Binder variants against an XRE family transcriptional regulator

The target was an XRE family transcriptional regulator from Bacillota.

Target sequence: MHLRFIFEALSDLNAPGEYMRYYRQLRGLTTRQLAEKLNIVPATVLAYEQGRFPIPYDIAVLLAEELQISESLLFDDFCVFISAPYTKLLHTVRKSYGLSQIDFAEKADISPSIYAKWESGSRRPSRKMYQQLKAIYSEI

Starting binder sequence: SLIEQMQNMDPPQTFEGFIEQAREFLAARAQMGREGESPEAIRALEEAMDRNFEAEEKIVERKERQ

Predicted complex (target, then binder):
Amino acid sequence: MHLRFIFEALSDLNAPGEYMRYYRQLRGLTTRQLAEKLNIVPATVLAYEQGRFPIPYDIAVLLAEELQISESLLFDDFCVFISAPYTKLLHTVRKSYGLSQIDFAEKADISPSIYAKWESGSRRPSRKMYQQLKAIYSEI
Amino acid sequence: SLIEQMQNMDPPQTFEGFIEQAREFLAARAQMGREGESPEAIRALEEAMDRNFEAEEKIVERKERQ
């Protein structure tokens, strides 16, 4: 039965793409119909659902709206970072080390001019640059 | 209570801590939306989160001036 297949245990889902597929099917949308709403191609919808590519922040926001679900289900750690006051985090952490923007950026192997734009909020970090920041700050 | 929880958090000192606090903020905002809270209440939650990241710096600056 179609609904039985769609409603395989929600508790088994733990990735943004899995929630995306589950709720798309629950809303009765094909991948083509969802792709049209997002202004992307259907193959990209499938790739996000399968976890082949991370869902871009702006797409995840639109998805949450279209599927009528919480953004938190569709946000990976990068999207969460972008959605929060990350400029204040960057400022606070840098000041805790007593470093200027230039000195911190150099330690982090990030262009000082680009880093200054992140701290001011005039430019959003890319997912790649987020990974560089995470690697510097993370102590597991 | 949700706003109070955000106000009582220690400032994050790691990316993991920041992500964790940000996820708590998103969850609180989503709960307020489901409960039909006003835009003003949601803005107050957002302001509480912002102040959390600023509080320690302001306290240090105030003590150093004294």

All structures were modelled, and all effects on binding were predicted from them rather than measured.

1. The replacements A22R and E57L were predicted to strengthen binding. In binder helix 2, Ala22 had only grazed target Val80 and Ala84, whereas the longer Arg22 packed against both and hydrogen-bonded to the side chain and backbone of target Ser83. In helix 3, Leu57 exchanged the glutamate's hydrogen bond to target His91 for packing on target Thr92. This round did not separate the two contributions, and the double variant became the incumbent.

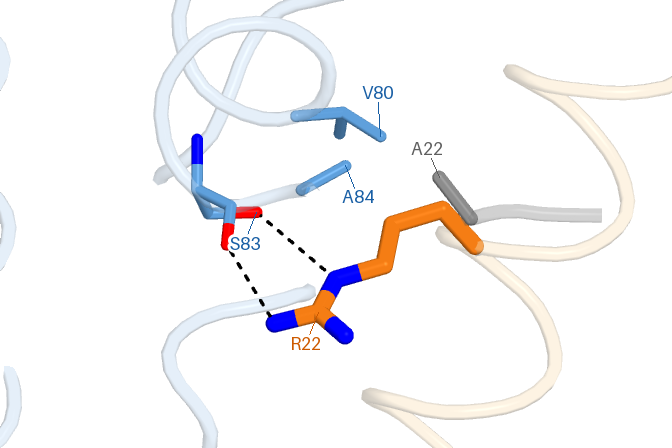
A22R beside target Val80, Ser83 and Ala84, with the old side chain gray, the new one orange and target residues blue. Throughout, dashed lines are the polar contacts of just the one model drawn; some don't hold up in repeat predictions, and the text doesn't count them.

2. The computed effect of R23E and E54W on binding was strongly negative. Binder Arg23 had formed a salt bridge with target Asp77 and a hydrogen bond to the backbone of target Phe75, while binder Glu54 had paired with target Lys88. The variant could not be placed reliably, perhaps because it gave up both charge pairs and put one acid opposite another.

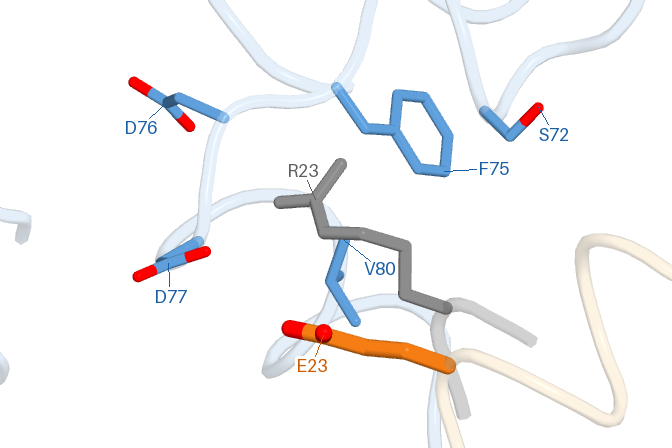
R23E laid onto the incumbent's pose, near target Phe75, Asp77 and Val80.

3. The R22K and L26K variant looked, in the model, like a much worse binder than the incumbent. Its position on the target was uncertain. Lysine kept the charge of binder Arg22 but lacked its guanidinium group, a versatile hydrogen-bond donor. It was probably also a poor substitute for binder Leu26 against the nonpolar ring of target Phe75.

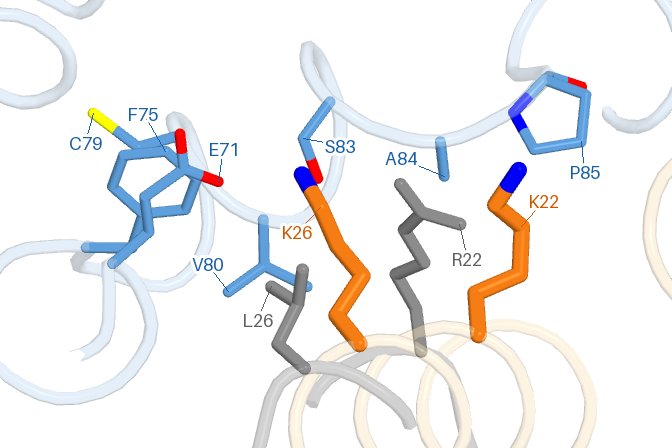
R22K and L26K on the incumbent's pose, with target Phe75, Val80 and Ser83.

4. When F18M and I19M were tried, predicted binding dropped sharply. Binder Phe18 had rested on target Ala84, Pro85 and Leu89, and binder Ile19 on target Asp77, Val80 and Phe81. No dependable complex emerged, suggesting that shape mattered as well as hydrophobicity at one or both positions.

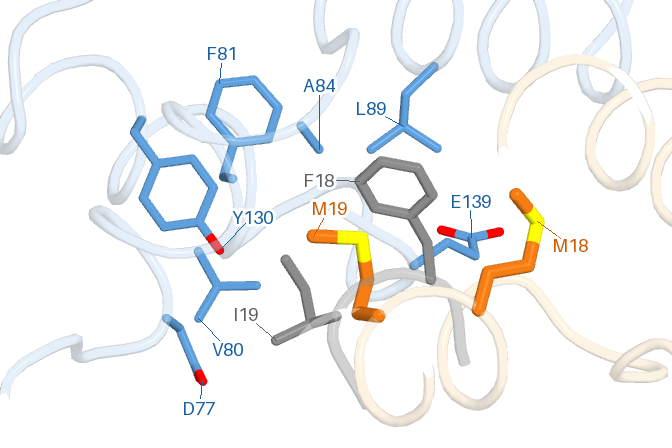
F18M and I19M near target Val80, Phe81, Ala84 and Leu89.

5. F15M with R23Y was predicted to weaken binding greatly. The ring of binder Phe15 had nestled among target Phe81, Leu89, Tyr130, Lys134 and Tyr137. Methionine may have filled that site less well, and tyrosine could not supply the charge that binder Arg23 had offered target Asp77. The new contacts could not be established.

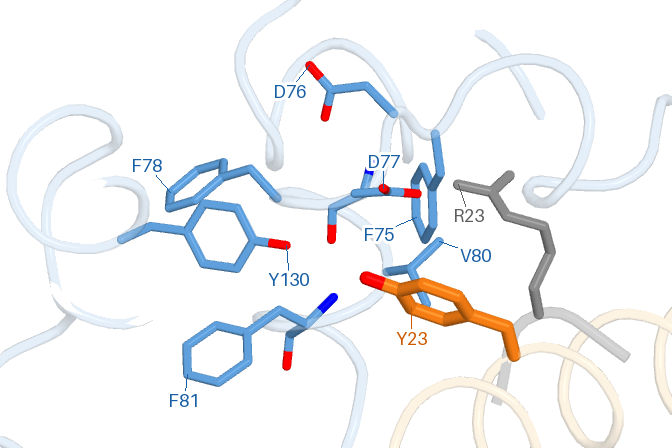
R23Y on the incumbent's pose, beside target Phe75, Asp77 and Val80.

6. The modelled effect of D50K and E64I on binding was markedly negative. Binder Asp50 had lain against target Pro85, and binder Glu64 had only brushed target Tyr97. These modest contacts did not explain why the variant lacked a credible pose, although repulsion between binder Lys50 and target Lys88 was one possibility.

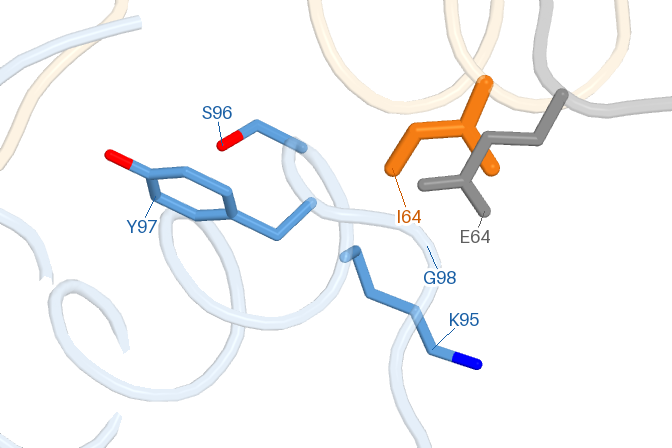
E64I near target Lys95, Ser96 and Tyr97.

7. The E16H and F18L variant appeared, by prediction, to be a worse binder than the incumbent. Binder His16 lost the glutamate's hydrogen bond to target Ser138, and binder Leu18 lost the ring's contacts with target Ala84, Pro85 and Leu89. The binder shifted, its Phe15 leaving target Phe81, Tyr130 and Lys134 for Thr92, Val93 and Glu139. One or both original residues probably helped hold the helix in place.

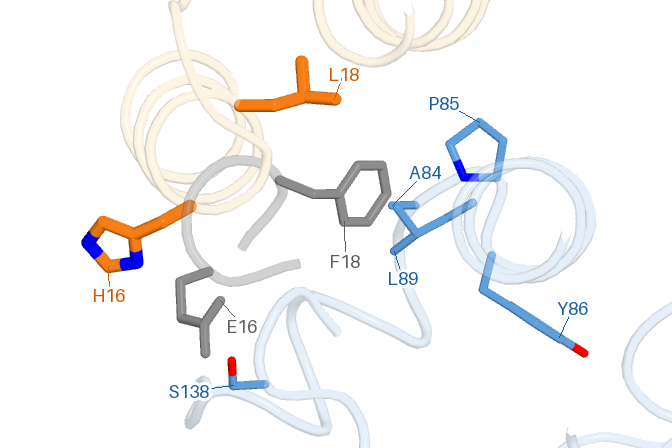
E16H and F18L with target Ala84, Pro85, Leu89 and Ser138.

8. R22I and R23H were tried together, and modelled binding fell steeply. No trustworthy arrangement was found. The isoleucine side chain could not hydrogen-bond to target Ser83 as binder Arg22 had, and histidine, shorter than arginine and mostly neutral, was unlikely to keep the salt bridge to target Asp77.

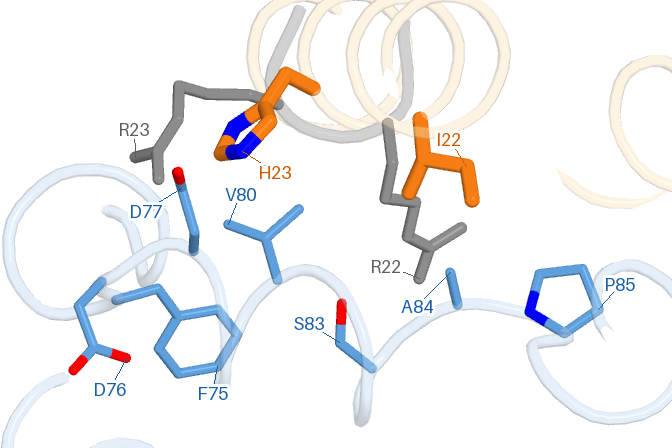
R22I and R23H on the incumbent's pose, near target Asp77, Val80 and Ser83.

9. R23H paired with F53E was expected to weaken binding severely. Besides again removing the binder's partner for target Asp77, this round put a carboxylate where binder Phe53 had covered the hydrophobic target Leu89. Either replacement could have accounted for the absence of a well-defined complex.

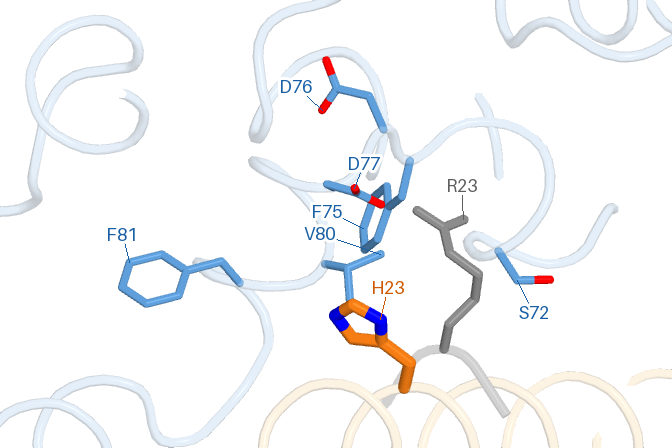
R23H on the incumbent's pose, with target Phe75, Asp77 and Val80.

10. The predicted effect of L26H and D50L on binding was heavily negative. Binder Leu26 had met target Phe75, and binder Asp50 had met target Pro85. The more polar histidine may have suited the aromatic patch less well, but the pose was unresolved and the two replacements could not be judged separately.

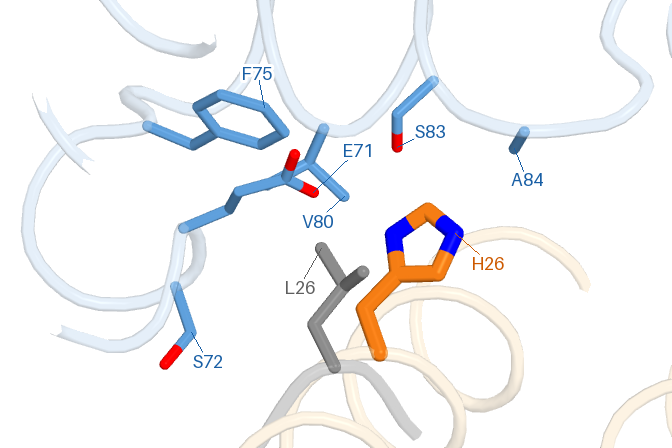
L26H on the incumbent's pose, near target Glu71, Phe75 and Val80.

11. The R22A and E64S variant was modelled as a poorer binder than the incumbent. Returning binder position 22 to alanine removed the hydrogen bonds to target Ser83 and left only glancing contact with target Val80 and Ala84. Binder position 64 remained marginal, skimming target Lys95 instead of Tyr97, so losing the arginine was the likelier cause.

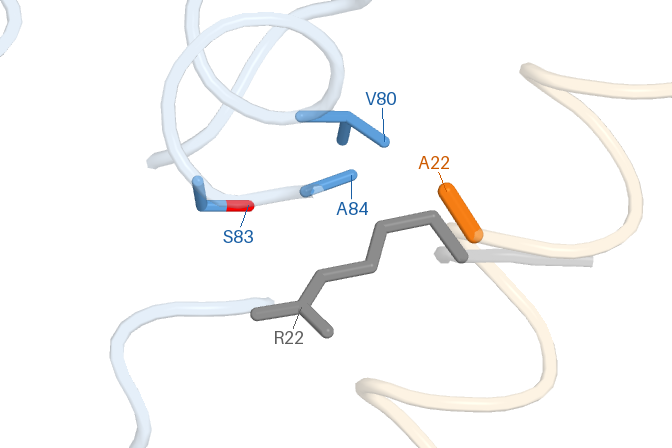
R22A beside target Val80, Ser83 and Ala84.

12. When R22T was tried alone, predicted binding dropped. Binder Thr22 still packed against target Val80 and Ala84 but made no hydrogen bond to Ser83. Among other shifts, binder Phe53 left target Leu89, and a new salt bridge between binder Asp50 and target Lys88 did not make up the difference. This single replacement suggested that arginine's reach to the serine mattered beyond packing alone.

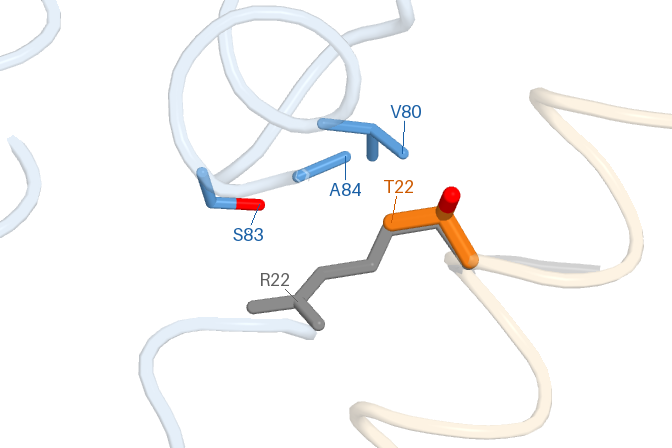
R22T beside target Val80, Ser83 and Ala84.

13. G33R and E64L were predicted to strengthen binding. Where binder Glu64 had hardly reached the target, Leu64 settled against target Val93, Ser96, Tyr97 and Ile140, a largely nonpolar patch. Binder Lys63 also gained contact with target Ile140. Binder position 33 made no lasting contact before or after, so the leucine was the more plausible contributor, though it was not tested alone. Both replacements passed into the new incumbent.

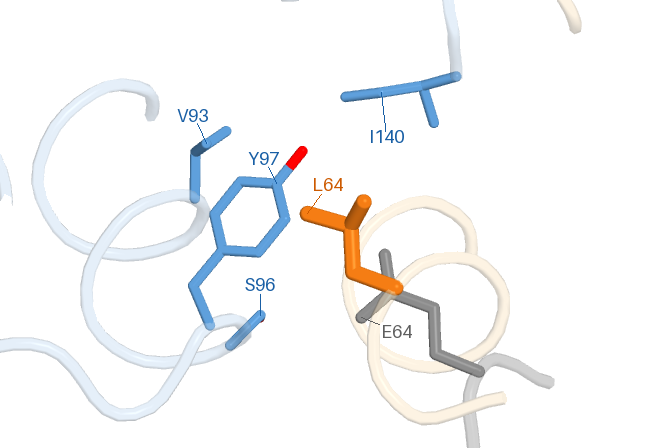
E64L with target Val93, Ser96, Tyr97 and Ile140, the earlier binder laid onto the variant's pose.

14. The computed effect of L26E and E54D on binding was strongly negative. Binder Glu26 lost the leucine's packing on target Phe75 and only skirted target Ser72 and Ser83. Nearby, binder Arg23 lost a hydrogen bond to the backbone of target Ser72, and binder Ala30 parted from target Ser70. Because binder Asp54 preserved the salt bridge to target Lys88, the loss of hydrophobic contact at position 26 seemed the better explanation.

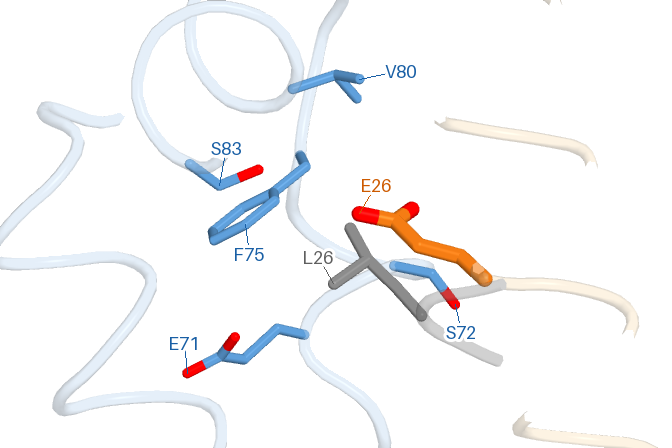
L26E near target Glu71, Ser72, Phe75 and Ser83.

15. The R23P and K63H variant looked, by prediction, like a far worse binder than the incumbent. The model settled on no clear binding mode. Proline could not reproduce the polar links from binder Arg23 to target Ser72, Phe75 and Asp77, and may have distorted helix 2. The histidine may also have disturbed the contact that binder Lys63 had made with target Ile140.

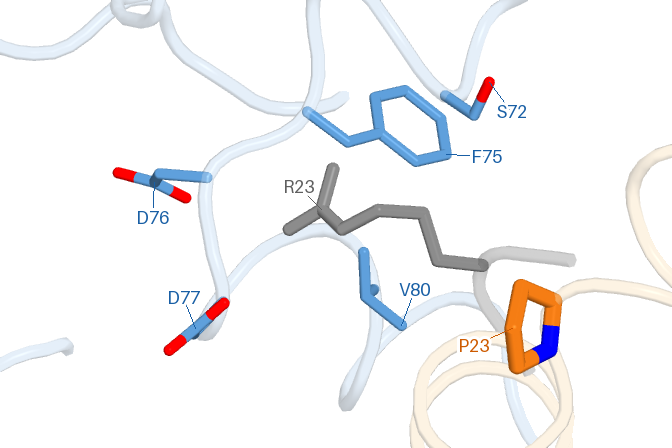
R23P on the incumbent's pose, beside target Ser72, Phe75 and Asp77.

16. F18I and I19E were tried, and computed binding fell substantially. Binder Phe18 had leaned on target Ala84, and binder Ile19 on target Asp77, Val80 and Phe81. The variant's placement was unreliable, but in the incumbent's pose its Glu19 would have faced an acid and two hydrophobic residues, probably an unfavorable setting.

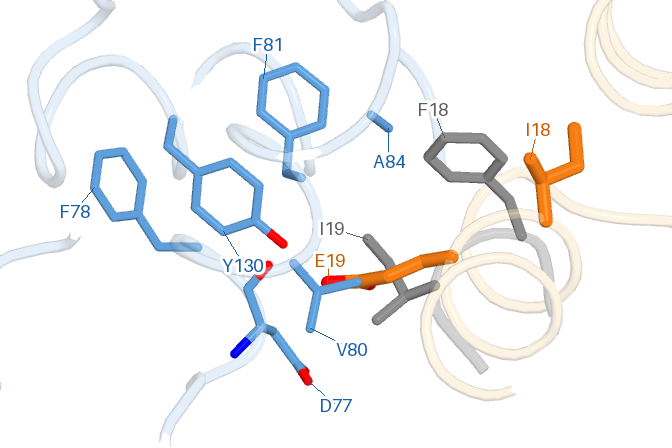
F18I and I19E on the incumbent's pose, with target Asp77, Val80, Phe81 and Ala84.

17. E56F was predicted to strengthen binding greatly. Binder Glu56 had made no persistent contact, whereas Phe56 packed against target Leu89. Binder Phe15 regained contact with that leucine and binder Glu16 recovered its hydrogen bond to target Ser138, although binder Leu64 lost target Val93. The added ring probably helped enclose the leucine in a hydrophobic cluster spanning both binder helices. This variant became the incumbent.

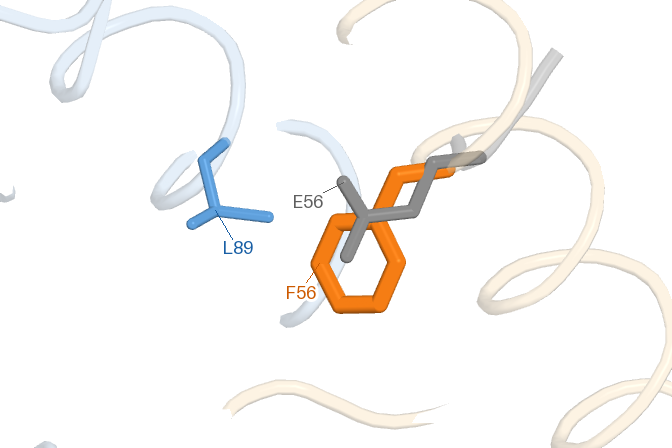
E56F beside target Leu89.

The best design overall carried A22R, G33R, E56F, E57L and E64L, and was predicted to bind far better than the starting design.

Final binder sequence: SLIEQMQNMDPPQTFEGFIEQRREFLAARAQMRREGESPEAIRALEEAMDRNFEAFLKIVERKLRQ

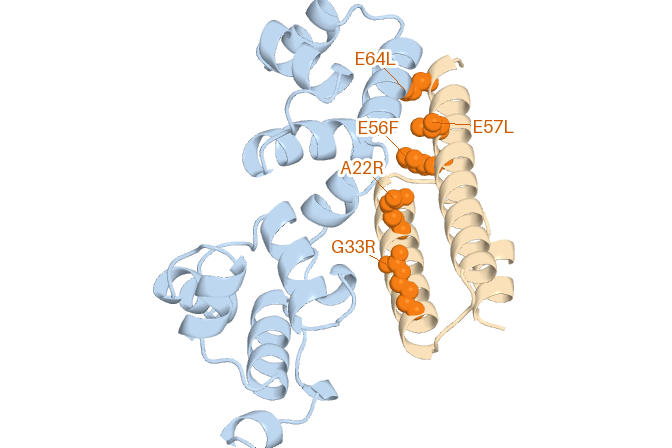
The whole final complex, with the target pale blue, the binder pale orange and side chains that differ from the start as orange spheres.

Taken together, the predictions favored a binder that surrounded target Leu89 with large hydrophobic side chains, namely its Phe15, Phe53, Phe56 and Leu57. The same nonpolar face extended to binder Phe18 on target Ala84, binder Ile19 on target Val80 and Phe81, binder Leu26 on target Phe75, and binder Leu64 on target Tyr97 and Ile140. The predictions also favored arginine at binder positions 22 and 23, reaching target Ser83 and Asp77 respectively, while binder Arg29 and Glu54 complemented the charges of target Glu71 and Lys88. Only the preferences for binder Arg22 and Phe56 were isolated by single replacements; the other tested positions were judged from pairs. On that evidence, the changes to avoid in the binder were replacing Arg22 or Arg23, putting charged or polar side chains at positions 19, 26 or 53, and exchanging the rings of Phe15 or Phe18 for nonaromatic side chains, even hydrophobic ones.